The surface that the nanobody covers is a patch of helix, strand and loop on a C40 family peptidase from the Terrabacteria group. All structures and effects on binding here are computed, not measured.

Target: MSVATAYLGTPYVWGGAAPGGFDCSGLVQYVYAQLGIRLPRVDTAQRAAGVEVSALDARPGDLVWKPGHIGIYIGGGRMIHAPKPGDVVKIASVDAVGMTTFVRVG

Starting nanobody: QVKLEESGGGLVQAGGSLRLSCAASGRTFSINIMGWFRQTPGKERELVAAIILEFDRTHYADSVKGRFTISRDNAKSTVYLQMNSLKPEDTAVYYCAADDELTDEWYWGPGTQVTVSS

Computed backbone of the complex, before any changes:
């Protein structure tokens, strides 16, 4: 069972990194902390914390990133992310959001 | 390509109840969130309640917890918002909203006025 799905519907809060409100990198950091993996707070550092993998090799749990945004890949071209103010943690297509880079941590 | 139609708004006394309905039609197969936002003049829309259809999981704004309940019918094409113990601060235009996970687009209904008075 994916830890990230527990937070679907949680409001986006700029600077948020805990239940009650997340920004994009705060959600990633919190979810991975539940798995025992410490990640940096900022999306570019999170991208740098792992190894880039191709879209063909991407697996559920990998991070998916574009400059300024990051989410958690769940397979099938889908991710969970905290998108922007006024929105909620939700599932979205990686292509529709324009994500560019898959990263494997750990 | 998705159409949302709200109903059930109106004028009600403080402490009263209303039930909003929202019917979705069109290409709804990739809609994974339906819910309600509200807006007062001069302010941004705020989330009131949402249901994540894939997991049947609900989420509520703190200001409405315990008073409002979101639900859906068995066909998953209509959602309801039961609003109990209404307060004057609940006065707003309520918009049904649906999120399409394949296109990354929110769809919005035209809105229904809810007015809570003494």
């Amino acid at each position: 069972m994916s830890v990230a799905t527990a937070y679907l519907g949680t409001p986006y809060v700029w600077g948020g990194a805990a239940p009650g409100g997340f920004d994009c990198s705060g959600l990633v950091q919190y979810v991975y902390a539940q798995l025992g993996i410490r990640l940096p707070r900022v999306d570019t550092a999170q991208r740098a914390a792992g190894v880039e993998v191709s879209a063909l090799d991407a697996r559920p749990g990998d991070l998916v990133w574009k400059p300024g945004h990051i989410g958690i890949y769940i397979g099938g071209g889908r991710m969970i992310h905290a998108p922007k103010p006024g929105d909620v943690v939700k599932i979205a297509s990686v292509d529709a959001v324009g994500m560019t880079t898959f990263v494997r941590v750990g | 390509q998705v159409k949302l139609e709200e109903s059930g708004g109106g004028l009600v006394q403080a402490g009263g109840s209303l039930r909003l309905s929202c019917a979705a039609s069109g290409r709804t197969f990739s809609i994974n969130i339906m819910g309600w936002f509200r807006q007062t003049p001069g302010k941004e829309r705020e989330l009131v309640a949402a249901i994540i259809l894939e997991f049947d999981r609900t989420h509520y704004a703190d200001s409405v917890k315990g008073r409002f309940t979101i639900s859906r019918d068995n066909a998953k094409s209509t959602v309801y918002l039961q609003m109990n113990s209404l307060k004057p601060e609940d006065t707003a235009v309520y918009y049904c909203a649906a999120d399409d996970e394949l296109t990354d687009e929110w769809y919005w209904g035209p809105g229904t006025q809810v007015t809570v008075s003494s």

Both chains are numbered sequentially, without an antibody numbering scheme. Mutations are always in the nanobody, and each mutant is compared with the template, the best design so far.

The first mutant is Arg57Ser/Glu101Phe, in CDR2 and CDR3. The starting design has no reliable docking position, so neither old residue has known partners. The pair is predicted to be damaging. The mutant also fails to dock convincingly, leaving no contacts to explain why.

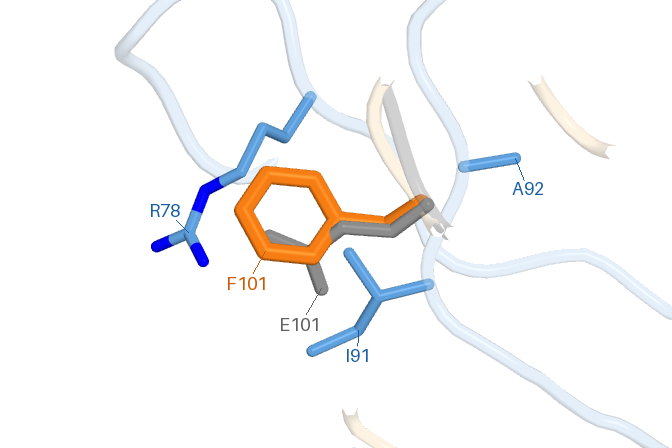
Glu101Phe near target Arg78, Ile91 and Ala92, with the old side chain gray, the new one orange and target residues blue. Dashes in these pictures mark polar contacts in a single prediction; a bond that most other predictions lack is treated as absent in the text.

Phe29Ser/Arg57Lys changes CDR1 and CDR2 of the same unplaced design. It is predicted to be advantageous and becomes the template. A defined complex appears, with Lys57 lying against target Thr5 and Ala6 and hydrogen bonding to the backbone of Ala6 and Leu8. Ser29 makes no lasting contact, though either mutation could be responsible.

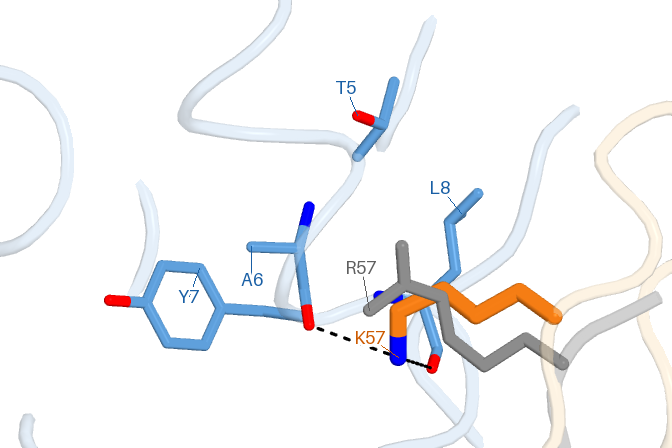
Arg57Lys beside target Thr5, Ala6, Tyr7 and Leu8.

Asp99Asn/Glu101Tyr/Glu105Asp alters three CDR3 acids. Asp99 forms a salt bridge with target Lys90, Glu101 forms one with target Arg78, and Glu105 has no regular partner. The prediction is that the set is damaging. Docking becomes uncertain, perhaps because both charge pairs go at once.

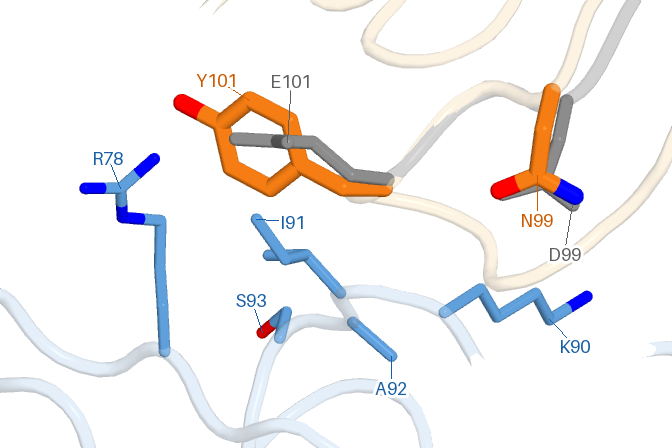
Glu101Tyr and Asp99Asn with target Arg78, Lys90, Ile91, Ala92 and Ser93.

In His59Tyr/Asp104Tyr, the CDR2 histidine hydrogen bonds to the backbone of target Gly9 and rests on Gly9 through Pro11. The CDR3 aspartate pairs with target Lys90 and touches Val97. This mutant is predicted to be severely damaging, with no dependable placement. Tyrosine cannot replace the salt bridge, and either ring may be too large.

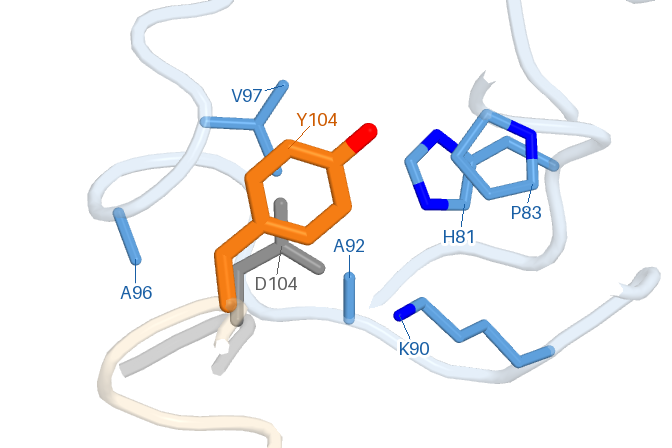
Asp104Tyr among target residues including Lys90, Ala92 and Val97.

Glu101Tyr now comes alone. Besides pairing with target Arg78, Glu101 lies on Ile91 and makes a backbone-to-backbone hydrogen bond with Ser93. The mutation is predicted to be tolerated, and the template stays. Tyr101 keeps the backbone bond and packs against Arg78 and Ile91, so ring packing seems to offset the lost charge pair.

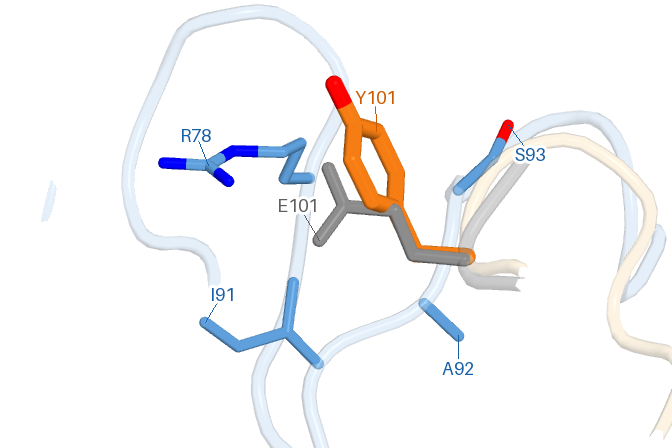
Glu101Tyr with target Arg78, Ile91, Ala92 and Ser93.

Ile52Leu/Phe55Ile/Lys57Leu reworks CDR2, where Ile52 touches target Leu8, Phe55 covers Thr5, Leu8 and Ile91, and Lys57 bonds to the target backbone. The computed effect is strongly damaging. No reliable complex remains, possibly because the packing around target Leu8 depends on shape as well as hydrophobicity.

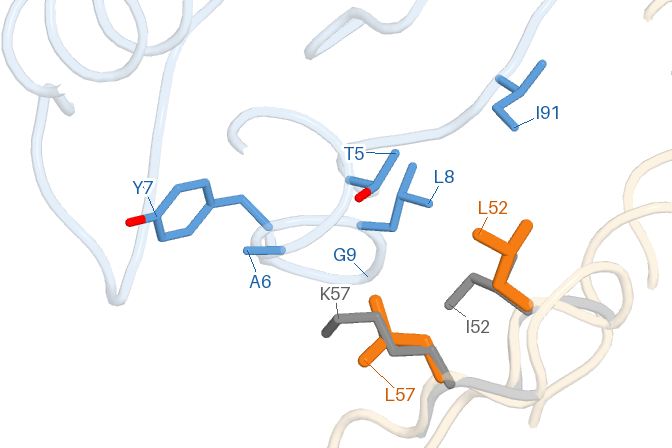
Lys57Leu and Ile52Leu, overlaid on the template's pose, near target Thr5, Ala6, Leu8 and Ile91.

Phe55Tyr/Asp99Ser/Thr103Ile changes the ring over target Leu8, an acid paired with target Lys90, and a CDR3 threonine that grazes target Ala96. Together they are predicted to be very damaging. The nanobody loses its defined position, and no single mutation can be blamed.

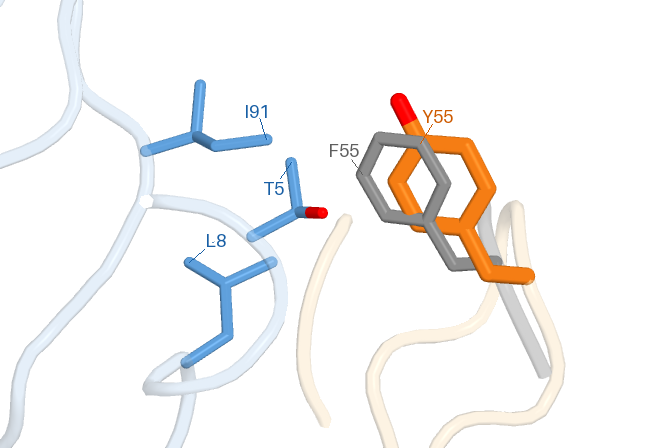
Phe55Tyr, overlaid on the template's pose, near target Thr5, Leu8 and Ile91.

Asn32Ser/Glu101Tyr again replaces the partner of target Arg78, along with a CDR1 asparagine that brushes target Arg78 and Ile91. The pair is predicted to be tolerated, with no real gain, and is not kept. Ser32 just reaches target Ile91, while Tyr101 covers Arg78, Ile91 and Ala92. The smaller serine apparently costs little.

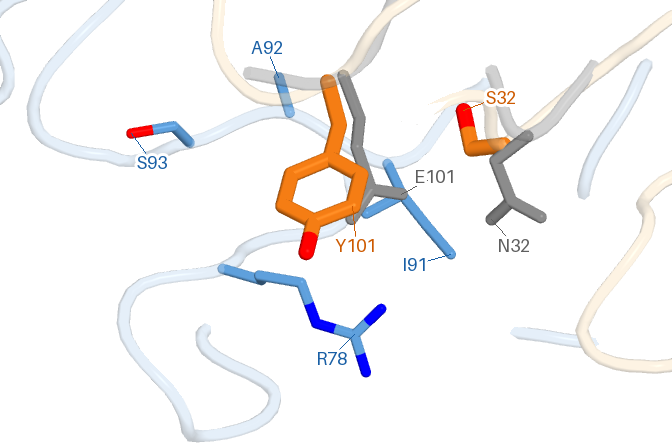
Glu101Tyr and Asn32Ser with target Arg78, Ile91, Ala92 and Ser93.

Glu101Ser shortens the side chain that reaches target Arg78 and Ile91. This single mutation is predicted to be severely damaging, and docking becomes unreliable. Serine offers neither glutamate's charge nor tyrosine's broad surface, which suggests that the position needs at least one of them.

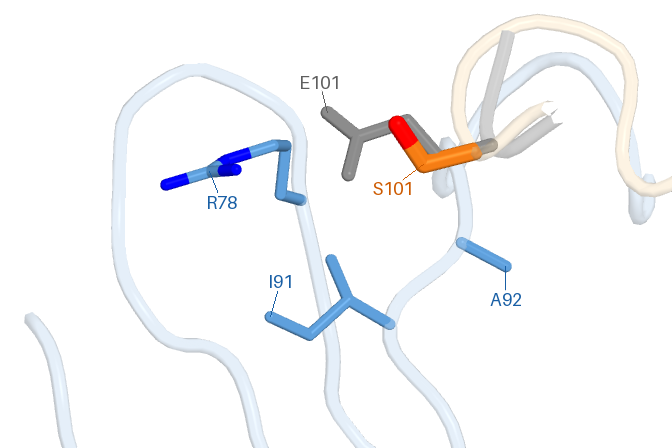
Glu101Ser near target Arg78, Ile91 and Ala92.

Ile33Met changes a CDR1 residue that rests on target Lys90. It is predicted to be advantageous and is carried forward. Met33 keeps that contact while the interface shifts. Framework Leu47 gains target Gly9, His59 bonds to the backbone of target Leu8, and Asp104 gains target Ala92. Lys57 loses its bonds to the target backbone, and His59 leaves target Thr10. Flexible, unbranched methionine may let the nanobody settle better.

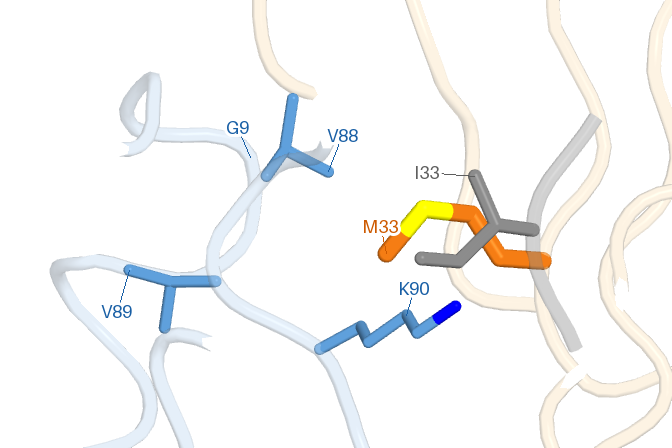
Ile33Met with target Gly9, Val88, Val89 and Lys90.

Glu54Trp/Asp99Gln replaces the CDR2 acid paired with target Arg78 and a CDR3 acid paired with target Lys90. The outcome is predicted to be strongly damaging. No trustworthy complex forms, plausibly because both basic residues lose a partner.

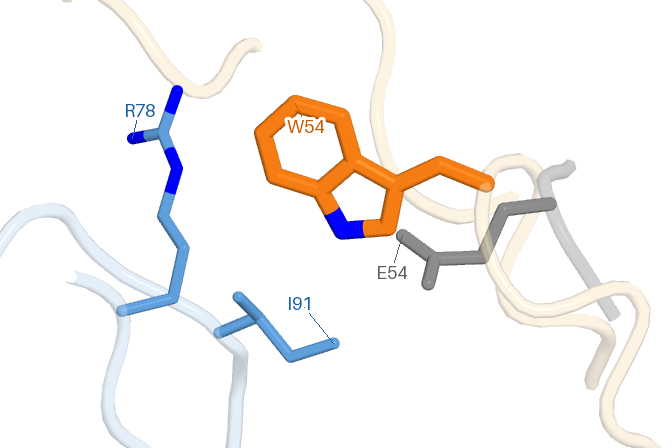
Glu54Trp near target Arg78 and Ile91.

Ile52Val/Glu54Trp/Glu101Leu touches the residue on target Leu8 and both glutamates paired with target Arg78. The model rates it as very damaging and cannot place it reliably. Leaving the arginine without an acid among hydrophobic side chains is one possible cause.

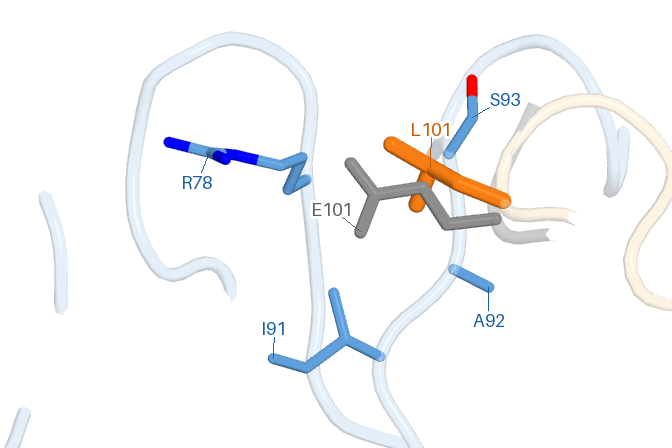
Glu101Leu near target Arg78, Ile91, Ala92 and Ser93.

In Lys57Gly/Glu101Ala/Leu102Tyr, Lys57 now only skims target Thr5 and Ala6, Glu101 holds target Arg78, and Leu102 grazes target Ser93 and Ala96. A severely damaging effect is predicted, with no settled docking. Ala101 may share serine's shortcoming, although the other mutations could contribute.

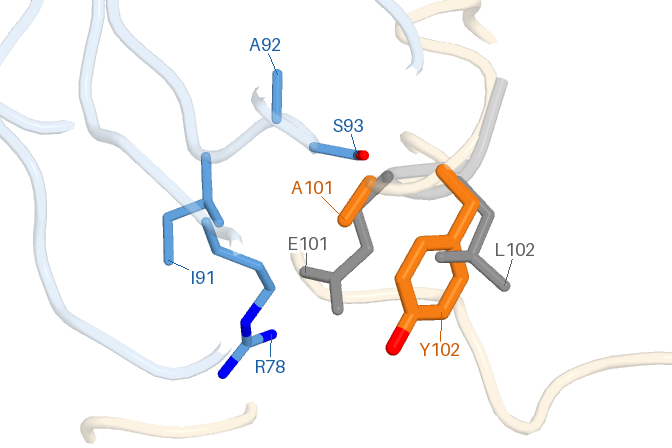
Glu101Ala and Leu102Tyr near target Arg78, Ile91, Ala92 and Ser93.

Asn32Arg/Ile52Phe enlarges residues that brush target Ile91 and pack against target Leu8, respectively. It is predicted to be highly damaging. The complex is no longer well defined, perhaps through crowding or a positive charge placed near target Arg78.

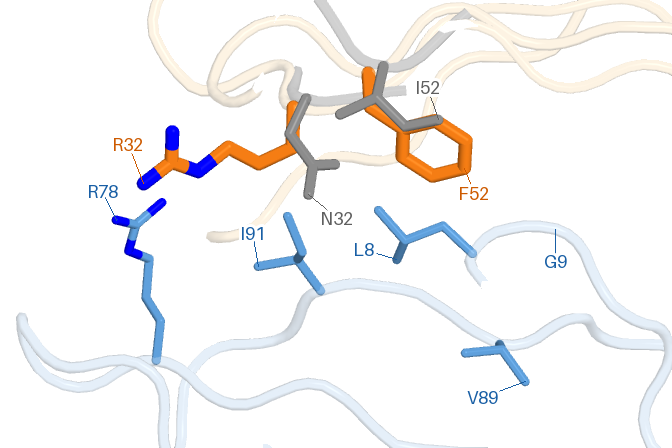
Ile52Phe and Asn32Arg near target Leu8, Gly9, Arg78, Val89 and Ile91.

Asn32Ser/Asp99Asn/Glu101Tyr revisits the residues facing target Ile91, Lys90 and Arg78, now alongside Met33. The combination is predicted to be advantageous and becomes the template. Ser32 packs against target Ile91, Tyr101 covers Arg78, Ile91 and Ala92 while keeping its Ser93 backbone bond, and Asn99 only grazes Lys90 and Ile91. Lys57 gains a hydrogen bond to target Thr5. Packing may compensate for the lost salt bridges, since Glu54 and Asp104 remain to balance the charges. Asp99Asn/Glu101Tyr also appeared in a damaging mutant, so context seems to matter.

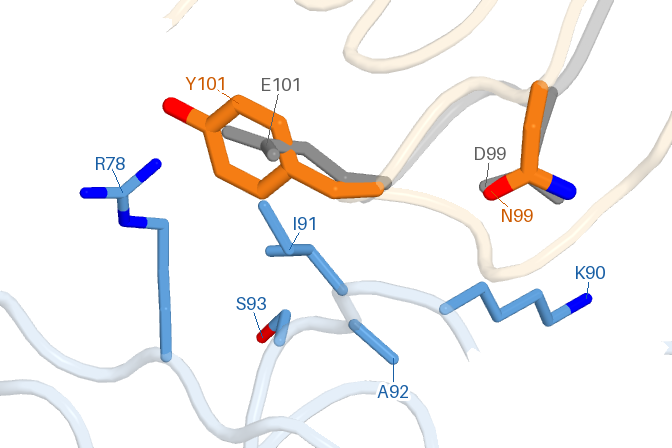
Glu101Tyr and Asp99Asn with target Arg78, Lys90, Ile91, Ala92 and Ser93.

Leu102Glu/Trp106Tyr alters a light contact with target Ser93 and Ala96 and a CDR3 hydrogen bond to target Asp87. The pair is predicted to be strongly damaging. Both interactions survive, and Tyr106 also packs against Asp87. However, Met33 loses target Lys90, Lys57 loses its bond to target Thr5, and Asp104 loses target Val97, suggesting a wider disturbance of the fit.

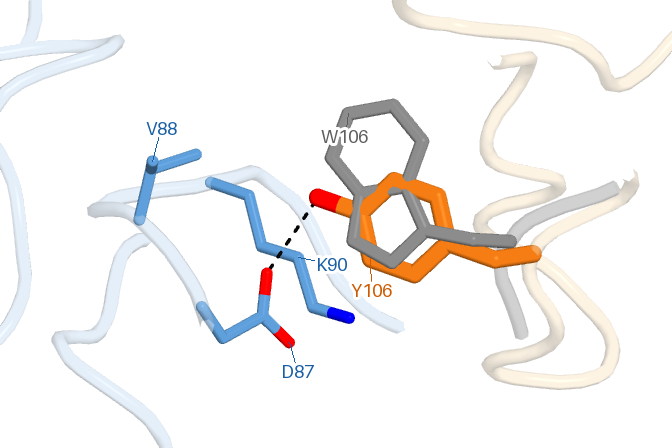
Trp106Tyr with target Asp87, Val88 and Lys90.

Phe55Tyr/Lys57Leu changes the ring on target Thr5 and Leu8 and the lysine bonded to Thr5. Predicted to be advantageous, it is adopted. Tyr55 keeps both contacts and reaches target Met1, while Leu57 lightly touches Thr5. Wider coverage of this largely nonpolar patch may outweigh the lost bond. Each mutation appeared earlier in a damaging set, which evidently need not rule it out.

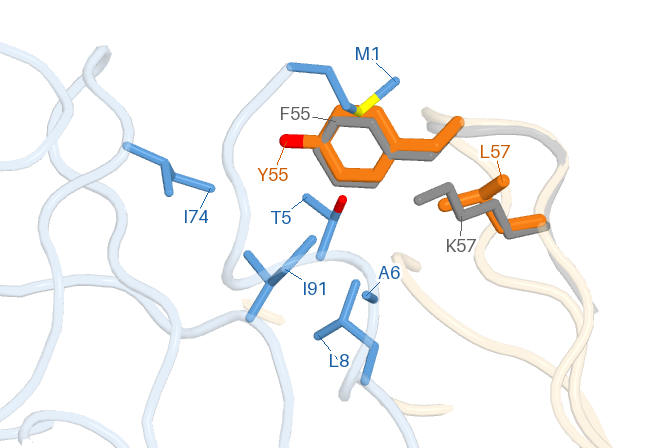
Phe55Tyr and Lys57Leu near target residues including Met1, Thr5 and Leu8.

Leu102Ser/Thr103Ile changes two residues at the rim, both grazing target Ala96 and the first also Ser93. This is predicted to be advantageous, and both join the template. The contacts stay equally light and do not explain the gain.

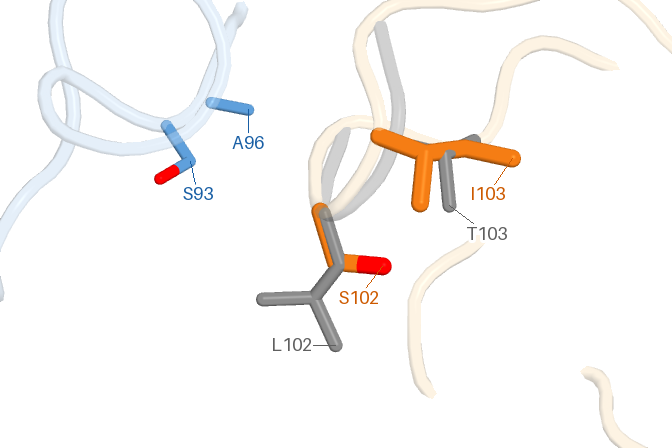
Leu102Ser and Thr103Ile beside target Ser93 and Ala96.

Glu54Trp/Ser102Asp replaces the remaining acid paired with target Arg78 and the serine skimming target Ser93 and Ala96. The predicted effect is severely damaging. Trp54 packs against Arg78 without balancing its charge, Asp102 stays peripheral, and Met33 loses target Lys90. The missing salt bridge may be responsible, but the other mutant with an acid at 102 also lost that Met33 contact.

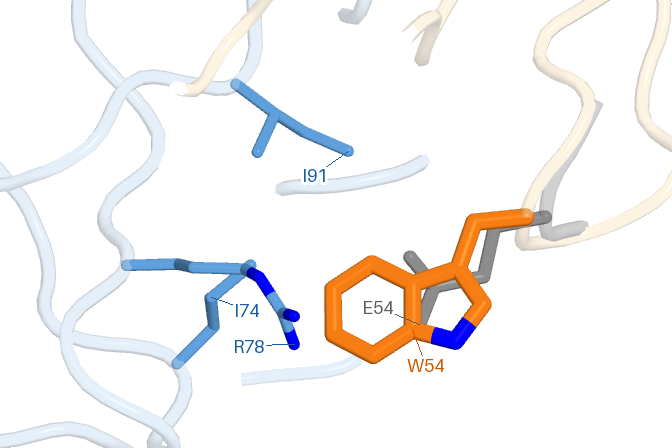
Glu54Trp with target Ile74, Arg78 and Ile91.

The best design carries Phe29Ser/Asn32Ser/Ile33Met/Phe55Tyr/Arg57Leu/Asp99Asn/Glu101Tyr/Leu102Ser/Thr103Ile relative to the start. It is predicted to bind far better, with a confidently modelled interface.

Final nanobody: QVKLEESGGGLVQAGGSLRLSCAASGRTSSISMMGWFRQTPGKERELVAAIILEYDLTHYADSVKGRFTISRDNAKSTVYLQMNSLKPEDTAVYYCAANDYSIDEWYWGPGTQVTVSS

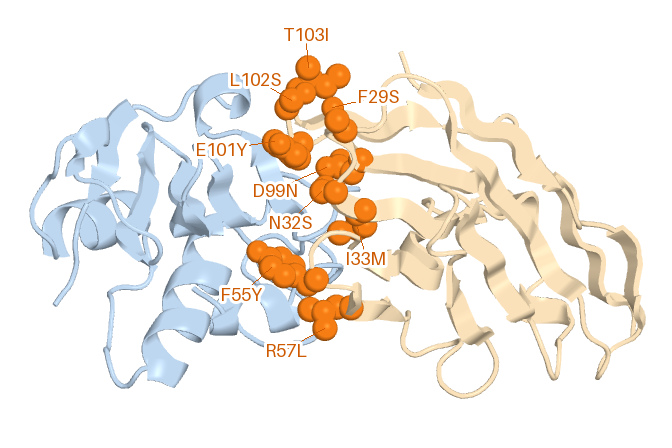
The final complex, with the target pale blue, the nanobody pale orange and side chains that differ from the start as orange spheres.

The predictions favor a binder that packs across target residues Lys90 to Ser93 and gives each of the two basic residues an acid: nanobody Glu54 for target Arg78, and Asp104 for target Lys90. Around these, they favor flexible Met33 on target Lys90, small Ser32 on target Ile91, and Tyr101 across target Arg78, Ile91 and Ala92, with its backbone bonded to Ser93.

The target's Thr5 to Gly9 stretch suits Ile52 and an aromatic residue at 55 against Leu8, with His59 bonding to the target backbone. Leu47 covers target Gly9 and Val88, and Trp106 hydrogen bonds to target Asp87.

The clearest thing to avoid is a small side chain at 101, where serine alone is predicted to be severely damaging. The predictions also disfavor replacing Ile52, Glu54, His59 or Asp104, placing arginine at 32, or putting an acid at 102, although that evidence comes only from combined mutations.